The starting design was an antibody Fv, a heavy and a light variable domain, placed against the UPF0250 protein KDI19_15805 from Gammaproteobacteria. All structures and binding effects described here were model predictions, and experiments might show something different.

Target sequence: MTTTPRIEFPCDYPVKVIAEAEEGLLHEVVSIAQRHDPTLVMTRVTERMSRNGAYNAITIQLWATGEGQLQRLFEELKECQAVRMVL

Starting design: VH: QVQLVQSGSELKKPGASVKVSCKASGYTFTNYGINWVRQAPGQGLEWMGWILAYTGMPTYAQGFTGRFVFSLDTSVSTAYLQISSLKAEDTAVYYCARLYFQSGPGGGSVPVMDVWGQGTTVTVSS VL: DIQMTQSPSTLSASVGDRVTITCRASQSIRSVVAWYQQKPGKAPKLLIYKASYLESGVPSRFSGSGSGTEFTLTISSLQPDDFATYYCQQPFTTRWTFGQGTKLEIK

Modelled complex:
């Protein structure tokens, strides 16, 4: 029997957003994420600036409830102009 | 010391409004959320919803999407519950409680209500 | 919605007794359950999260177990301070629900 690893929901799921650094980016990304995870408190969010300050990496520990939720979140985050990558 | 302190008891007539406050201290208010929980006399606990302090985004339990409004004033680290068009069945103790993600030794976090206010009794009578 | 059903509704016991309170979820919630204690006129207090982990400052006579749909709270040797109402609660979904409560009374 072959199996692909399965995510058992609900669970912690790290979502990483790589974006161009700009004012208000964190608030925008968090607002989007909170629509898909209404439990998202800021202690579950970390930020890391690139050494030259051009980019911002935002890591969100999401309370993930399903694959559809994750897909919709990734799609909405990718629509942000500053966002370069969602992992 | 993390603490939530609520406003005092309220006696109201049907049709009036009430606003209960919940003042936080001992932590960074905007990093967390605030739950509201109702307990009618002699009854169990009933979850009403929460508000996330960073964005002000509320989530309401079913049955609490009409006359009940959660709000914040982050400048004074305070959450509010406003109830409009009060009815006798709104008579209850209303608690606020911090939304917190607790980690266990085995990894993974779960949301809990780790710190509670002392409760505010709202009495609605003719 | 996930219904949480506690039994018994009321439990009479003596100091020193071992007591067990049960909670059944209407569908599997894995281990995503918390237990709260409430004394008359006081706010609830978190005892146990994730089915079996004690909150800081909770005496070791309290324990929790279970997964799936069946959960228990056990007090190994009742103390006078333990007479209270106990609630299970699921934060498994975004529509949180409490059990109806179990009142633990002195015999």
């Amino acid at each position: 029997m072959t199996t692909t690893p399965r995510i058992e929901f609900p669970c912690d799921y790290p979502v990483k957003v790589i974006a161009e650094a700009e004012e208000g980016l964190l608030h925008e990304v968090v607002s989007i994420a909170q629509r898909h995870d209404p439990t998202l408190v800021m202690t579950r969010v970390t930020e890391r600036m690139s050494r030259n300050g051009a980019y911002n990496a935002i890591t969100i520990q999401l309370w993930a409830t399903g694959e559809g939720q994750l897909q919709r979140l990734f799609e909405e985050l990718k629509e942000c102009q500053a966002v370069r990558m969602v992992l | 010391q993390v603490q939530l302190v609520q406003s005092g008891s309220e006696l109201k007539k049907p049709g009036a409004s009430v606003k209960v406050s919940c003042k936080a201290s001992g932590y960074t208010f905007t990093n967390y959320g605030i739950n509201w929980v109702r307990q009618a006399p002699g009854q169990g606990l009933e979850w009403m919803g929460w508000i996330l302090a960073y964005t002000g985004m509320p989530t309401y339990a079913q049955g609490f999407t009409g006359r009940f409004v959660f709000s914040l004033d982050t400048s004074v680290s305070t959450a509010y519950l406003q109830i409009s068009s009060l009815k006798a069945e709104d008579t209850a103790v209303y608690y606020c409680a911090r939304l917190y993600f607790q980690s266990g030794p085995g990894g993974g976090s779960v949301p809990v209500m780790d710190v509670w206010g002392q409760g505010t009794t709202v009495t609605v009578s003719s | 919605d996930i219904q949480m059903t506690q039994s018994p509704s009321t439990l009479s016991a003596s100091v020193g007794d071992r007591v067990t309170i049960t909670c059944r979820a209407s569908q599997s919630i894995r281990s995503v359950v918390a237990w709260y204690q409430q004394k008359p006129g006081k706010a609830p207090k978190l005892l146990i999260y994730k089915a079996s982990y004690l909150e800081s400052g909770v005496p070791s006579r309290f324990s929790g177990s279970g997964s799936g749909t069946e959960f228990t709270l056990t007090i190994s040797s009742l103390q006078p301070d333990d007479f209270a109402t106990y609630y299970c609660q699921q934060p498994f979904t975004t529509r949180w629900t409490f059990g109806q409560g179990t009142k633990l009374e002195i015999k």

Residues are numbered sequentially along each chain. Binder residues are marked heavy or light, and unmarked residues belong to the target.

The heavy chain made most of the interface. Its CDR-H2 lay against a target helix at H27, V30 and Q34 and reached the following loop, where heavy W50 hydrogen-bonded to the backbone of P38. CDR-H1 met the same loop at M42 and T43. CDR-H3 spanned from T39, V41 and R44 in the loop to the strand residues D12 and W63. The light chain touched E8, P10 and P38.

Each trial made one replacement in the parent sequence, meaning the best design up to that point.

## Trial 1: heavy T59P

Heavy T59, in CDR-H2, only grazed P38. When it was replaced by proline, predicted affinity fell far below that of the parent sequence, which was kept.

The variant had no reliably modelled position on the target. So slight a contact was unlikely to account for the loss. Proline restricts the backbone and lacks an amide hydrogen, so it may have disturbed the structure supporting CDR-H2.

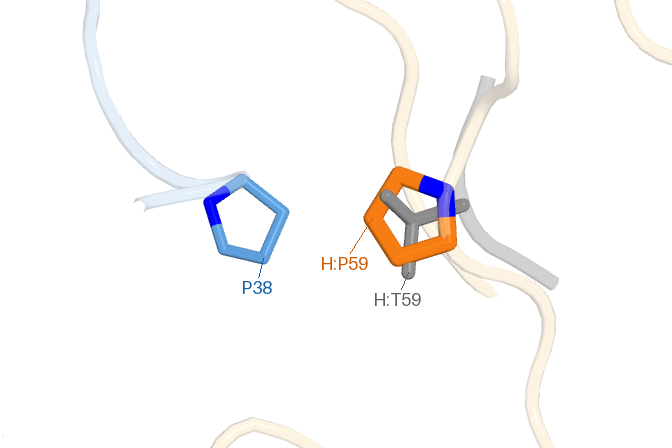
Heavy T59P is shown near P38, with the variant laid onto the earlier design's pose, the old side chain in gray, the new one in orange and the target residue in blue. The close-ups each come from a single predicted structure, whose polar contacts are dashed; the text follows the consensus of the predictions, so the two can differ.

## Trial 2: heavy L52N

Heavy L52, also in CDR-H2, rested against Q34 and P38, bridging helix and loop. The L52N replacement reduced predicted target engagement and was not retained.

The asparagine still touched Q34 and formed a hydrogen bond to the L40 backbone, but it left P38. Neighboring contacts shifted, with heavy M57 also leaving P38 and heavy T59 reaching it. The new bond probably did not repay the cost of desolvating an amide and removing leucine from the nonpolar proline ring.

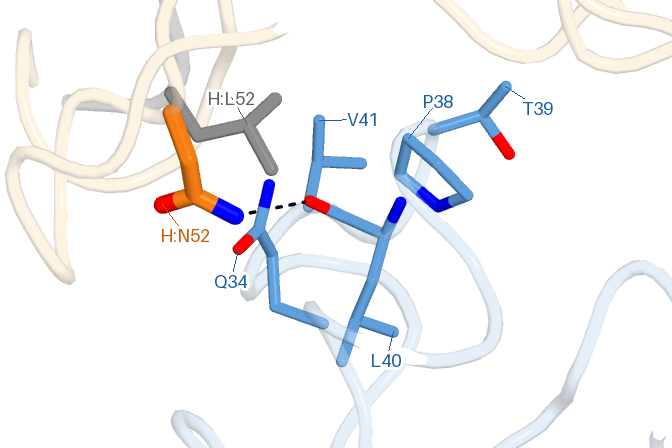
Heavy L52N is shown with Q34, P38, T39, L40 and V41.

## Trial 3: heavy N31I

Heavy N31, in CDR-H1, lay against M42 and T43 and shared a backbone-to-backbone hydrogen bond with M42. With isoleucine here, the binder was predicted to bind far less strongly, and the parent sequence stood.

The complex could not be modelled with confidence, which left the cause uncertain. Isoleucine has the same backbone groups, but its branched side chain may have hindered the close approach that the hydrogen bond required.

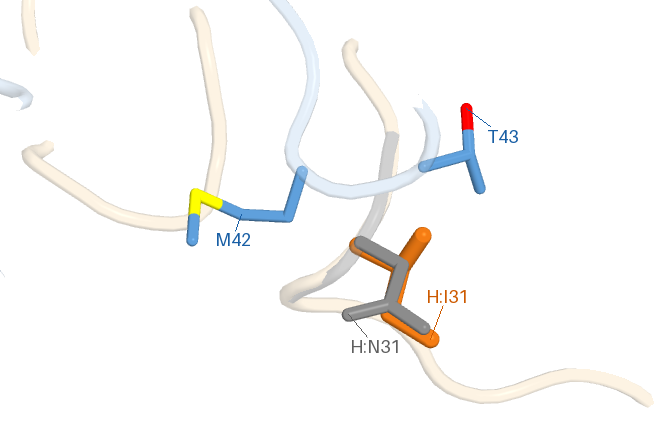
Heavy N31I is shown with M42 and T43.

## Trial 4: light V32Y

Light V32, in CDR-L1, made only a glancing contact with W63. Replacing it with tyrosine neither raised nor lowered predicted affinity appreciably, so valine stayed.

The larger ring did settle against W63. Aromatic contact is often favorable, but heavy F101 and heavy P111 already touched this tryptophan in the starting design, and further coverage may have had little to add.

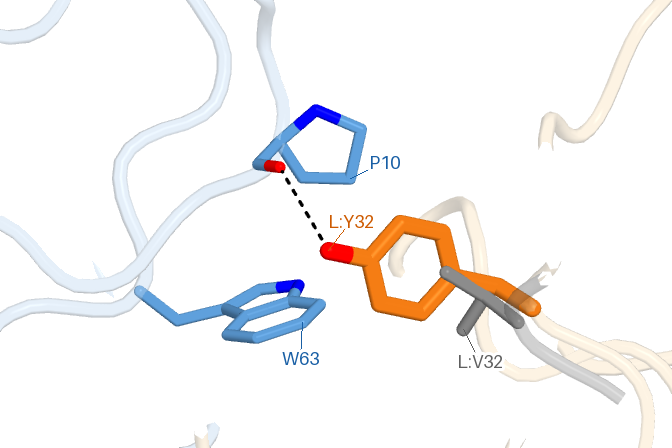
Light V32Y is shown with P10 and W63.

## Trial 5: heavy G108N

Heavy G108, in CDR-H3, had no side chain and scarcely reached D12. The G108N replacement improved predicted engagement, and the variant became the parent sequence.

The asparagine lay against C11 and D12 and hydrogen-bonded to the D12 backbone. An exposed strand offers backbone groups that pair well with an amide, which probably explained the gain. Removing a glycine may also have made the loop less flexible and less costly to order.

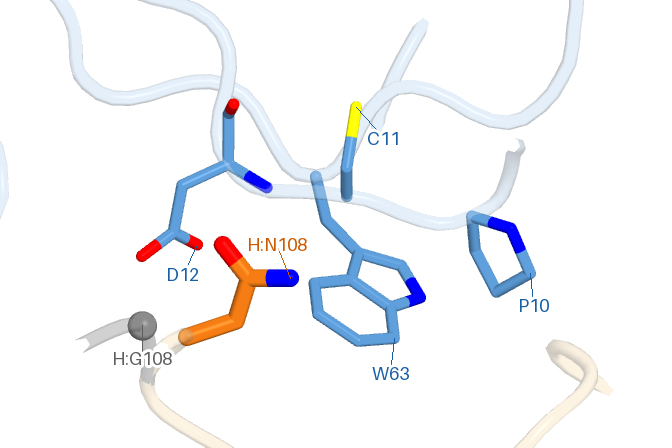
Heavy G108N is shown with P10, C11, D12 and W63.

## Trial 6: heavy S109D

The adjacent residue, heavy S109, hydrogen-bonded to D12 through its backbone. Given aspartate at this position, the binder was expected to hold the target less strongly than the parent sequence did, and serine was kept.

The backbone bond survived, and the carboxylate formed a salt bridge with R44. However, it also sat close to the negative charge of D12. Heavy N108 lost contact with C11, and light R30 lost its salt bridge with E8. Repulsion and these disturbances plausibly outweighed the new ion pair.

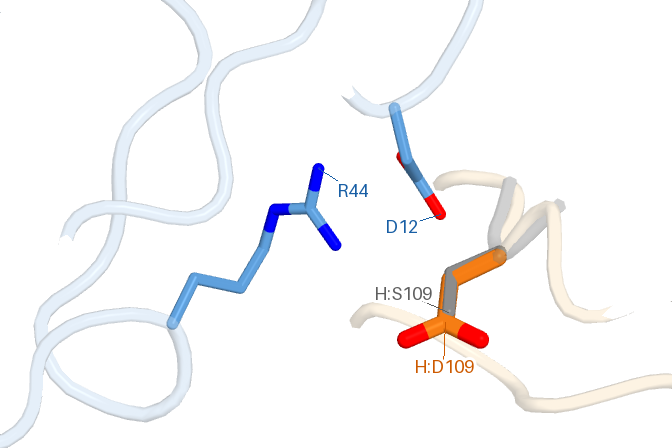
Heavy S109D is shown with D12 and R44.

## Trial 7: heavy L99F

Heavy L99, near the base of CDR-H3, made a nonpolar contact with V41. Phenylalanine in its place raised predicted affinity, and L99F was carried forward.

The ring touched the same valine, while heavy F101 lost its own contact with V41. With no new partner gained, the contacts alone did not explain the improvement. A broad, rigid, nonpolar side chain may simply have filled the space better.

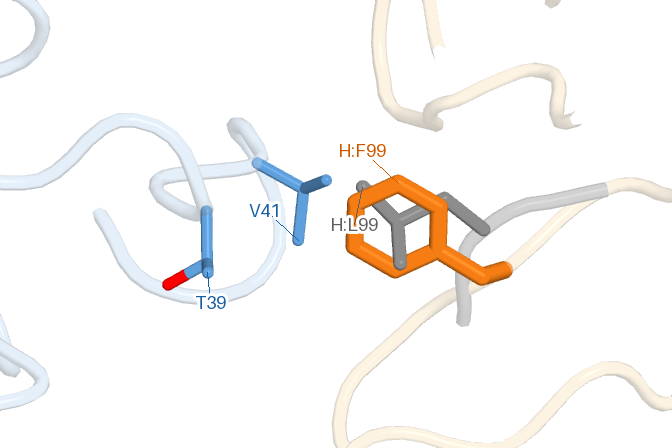
Heavy L99F is shown with T39 and V41.

## Trial 8: heavy F101R

Heavy F101, in CDR-H3, now lay against T39, R44 and W63. Predicted engagement improved with the F101R replacement, which joined heavy N108 and heavy F99 in the parent sequence.

The arginine preserved the contacts with R44 and W63 and hydrogen-bonded to T39. Nearby, heavy F99 reached T39, heavy L52 met P38 and heavy T55 met S31. Arginine can lie along an aromatic ring while donating hydrogen bonds, which probably suited this mixed surface. Its closeness to the positive R44 was evidently tolerated, perhaps because the acidic D12 was also in the vicinity.

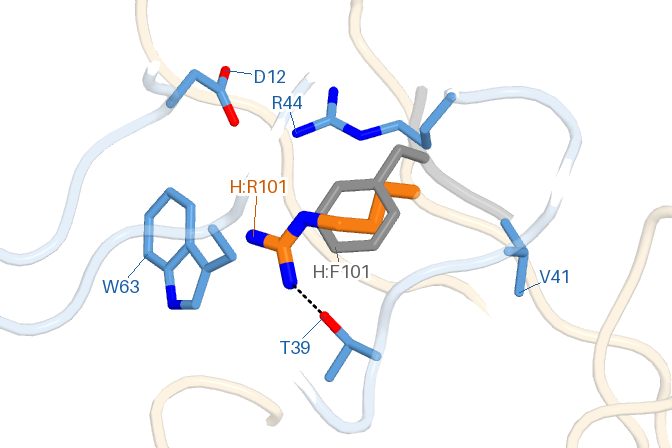
Heavy F101R is shown with D12, T39, V41, R44 and W63.

## Trial 9: heavy S109T

In the updated parent sequence, heavy S109 hydrogen-bonded to both D12 and R44 through its side chain, in addition to its backbone bond with D12. With threonine here, the binder was predicted to bind less strongly, and the replacement was dropped.

Threonine kept the bonding to D12 but touched R44 without a hydrogen bond, and heavy R101 lost contact with R44. The extra methyl group probably crowded the site or turned the hydroxyl away from its best orientation.

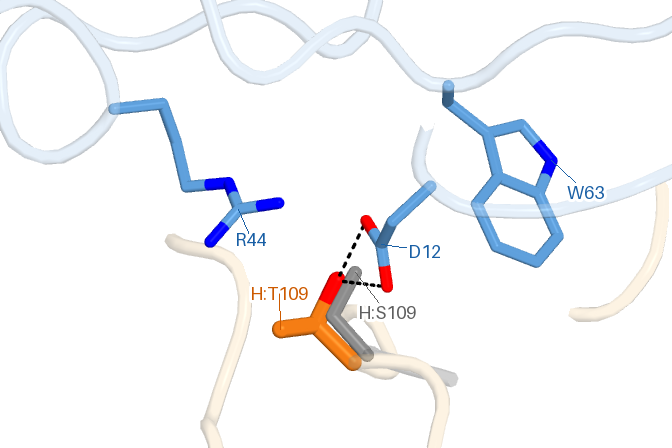
Heavy S109T is shown with D12, R44 and W63.

## Trial 10: heavy S109I

Isoleucine was next tried in place of heavy S109, the hydrogen-bonding link between D12 and R44. Relative to the parent sequence, predicted affinity was greatly lowered, so serine remained.

The isoleucine touched R44, but all hydrogen bonding at this position vanished, including that of the backbone. Heavy N108 also lost its hold on C11 and the D12 backbone. A bulky hydrocarbon beside these charged residues seemed to push this stretch of CDR-H3 off the strand.

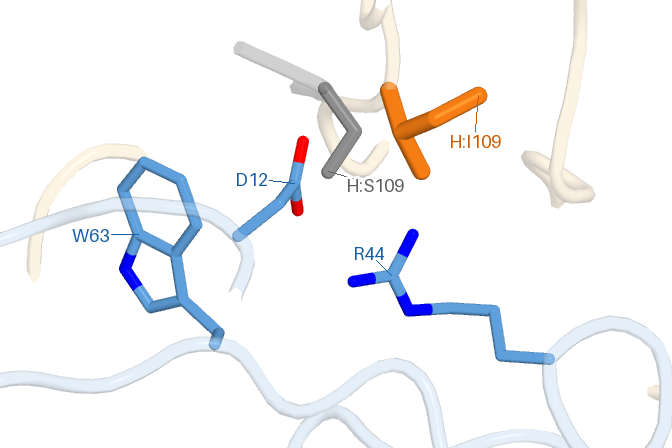
Heavy S109I is shown with D12, R44 and W63.

## Trial 11: heavy Y100L

Heavy Y100, in CDR-H3, only brushed V41 and T43. After the Y100L replacement, predicted engagement was comparable to that of the parent sequence, which was left unchanged.

Leucine stayed marginally in touch with V41, and heavy L52 slipped from P38. Although flanked by positions that influenced the interface, the tyrosine apparently contributed little that leucine could not.

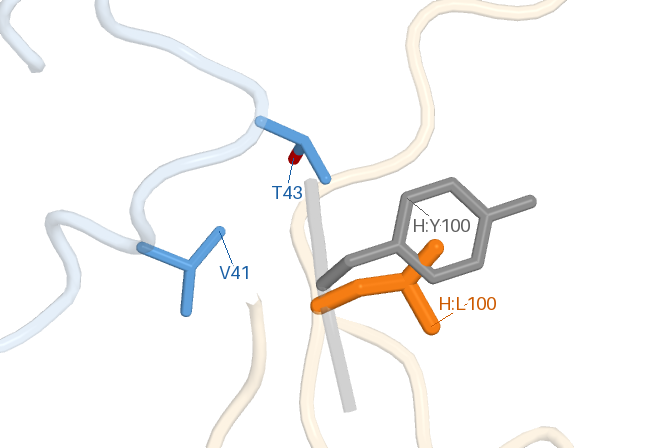
Heavy Y100L is shown with V41 and T43.

## Trial 12: heavy S109L

Heavy S109, still bonded to D12 and R44, was replaced by leucine, which branches farther from the backbone than isoleucine does. This binder was expected to bind far less strongly, and it was set aside.

Leucine touched R44 without making hydrogen bonds, and heavy N108 again lost C11 and its bond to D12. Heavy R101 gained a salt bridge with D12 and a contact with V41, but these did not compensate. Taken together, the replacements at this position suggested a need for a very small, uncharged, polar side chain.

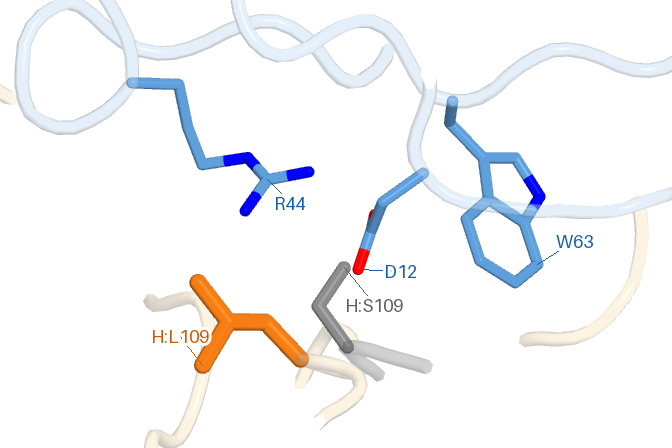
Heavy S109L is shown with D12, R44 and W63.

## Trial 13: heavy F99Y

Heavy F99 rested against T39 and V41, and F99Y added just a hydroxyl to its ring. Predicted affinity dropped sharply, and phenylalanine was retained.

The tyrosine kept both contacts and even hydrogen-bonded to the T39 backbone. In CDR-H2, however, heavy L52 and heavy M57 both left P38, with the methionine making new contacts at S31 and Q34. Accommodating the hydroxyl may have shifted the target loop against the binder, at a cost greater than the bond was worth.

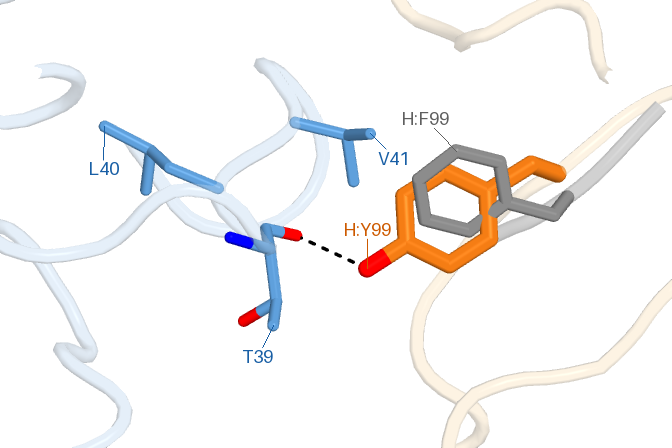
Heavy F99Y is shown with T39, L40 and V41.

## Trial 14: light R30L

Light R30, in CDR-L1, had originally paired with E8, but in the current parent sequence it hydrogen-bonded to the backbone of F9 and P10. The R30L replacement left predicted engagement about the same and was not adopted.

Leucine found no lasting contact with the target. The arginine's bonds thus seemed to be worth little, as is common for a flexible side chain whose partners can bond to water instead.

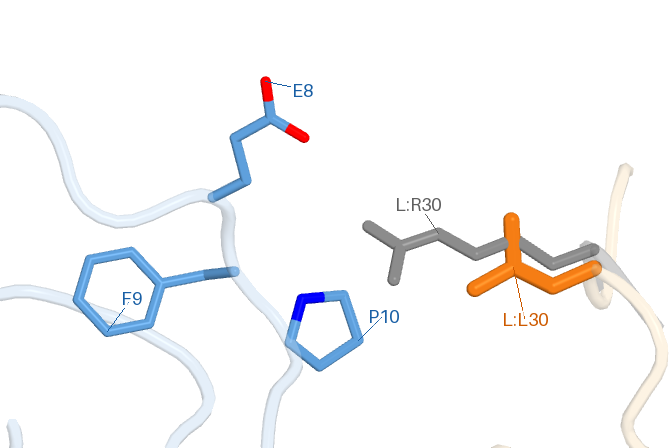
Light R30L is shown with E8, F9 and P10.

## Trial 15: heavy Y54Q

Heavy Y54, in CDR-H2, covered L26, H27 and V30 on the helix and M42 in the loop. With glutamine in its place, the binder was predicted to bind much less strongly, and the parent sequence was kept.

Glutamine reached only M42, giving up this position's contact with the helix. The largely nonpolar patch probably needed the broad face of a ring, which a narrow polar side chain could not supply.

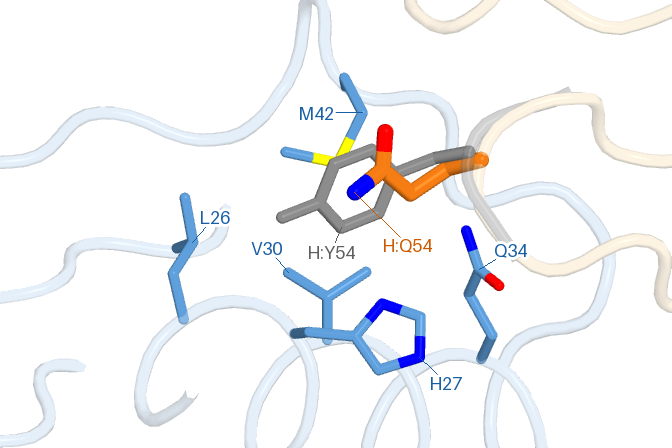
Heavy Y54Q is shown with L26, H27, V30, Q34 and M42.

## Trial 16: heavy F99M

Heavy F99, lying against T39 and V41, was replaced by the flexible, nonpolar methionine. Predicted affinity was far lower than that of the parent sequence, and the replacement was discarded.

Methionine touched T39 but not V41. CDR-H2 rearranged, with heavy L52 moving onto V41 and both it and heavy M57 leaving P38. Alongside the leucine and tyrosine results, this suggested that the site depended on shape as well as hydrophobicity, with phenylalanine the closest fit tested.

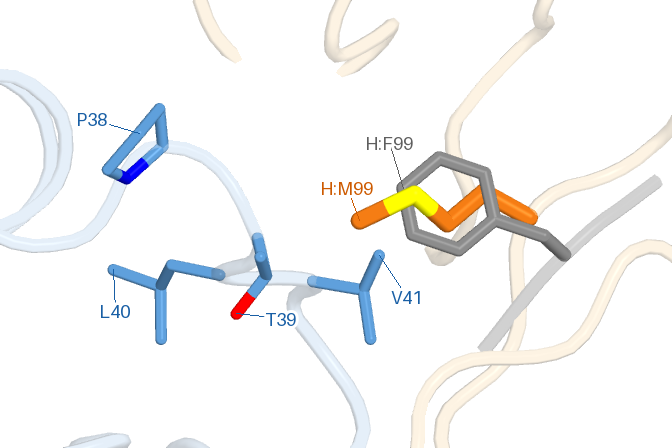
Heavy F99M is shown with P38, T39, L40 and V41.

## The resulting design

The best design overall came from trial 8 and carried heavy L99F, F101R and G108N, all in CDR-H3. Its interface was modelled with confidence, and its predicted binding was far better than that of the starting design.

Final design: VH: QVQLVQSGSELKKPGASVKVSCKASGYTFTNYGINWVRQAPGQGLEWMGWILAYTGMPTYAQGFTGRFVFSLDTSVSTAYLQISSLKAEDTAVYYCARFYRQSGPGGNSVPVMDVWGQGTTVTVSS VL: DIQMTQSPSTLSASVGDRVTITCRASQSIRSVVAWYQQKPGKAPKLLIYKASYLESGVPSRFSGSGSGTEFTLTISSLQPDDFATYYCQQPFTTRWTFGQGTKLEIK

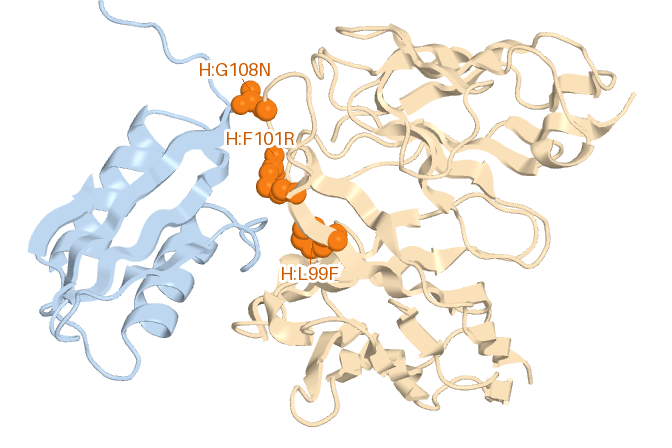
The whole final complex is shown with the target in pale blue, the binder in pale orange and the side chains that differ from the start as orange spheres.

## What the target favored

The predictions favored a binder that held the loop from P38 to R44 together with the helix and strands beside it. On the helix side, they favored an aromatic ring at heavy 54 over L26, H27, V30 and M42, and a nonpolar leucine at heavy 52 against Q34 and P38. Along the loop, they favored asparagine at heavy 31, phenylalanine at heavy 99 against T39 and V41, and arginine at heavy 101, bonding to T39 and lying against W63. At the strand, small polar residues did best, with asparagine at heavy 108 bonding to the D12 backbone and serine at heavy 109 linking D12 and R44. Heavy 100, light 30 and light 32 were indifferent to the replacements tried.

The predictions argued against proline at heavy 59, isoleucine at heavy 31, amides at heavy 52 and 54, tyrosine or methionine at heavy 99, and added bulk or negative charge at heavy 109. A new hydrogen bond or salt bridge was no assurance of better predicted binding when it came at the expense of the surrounding fit.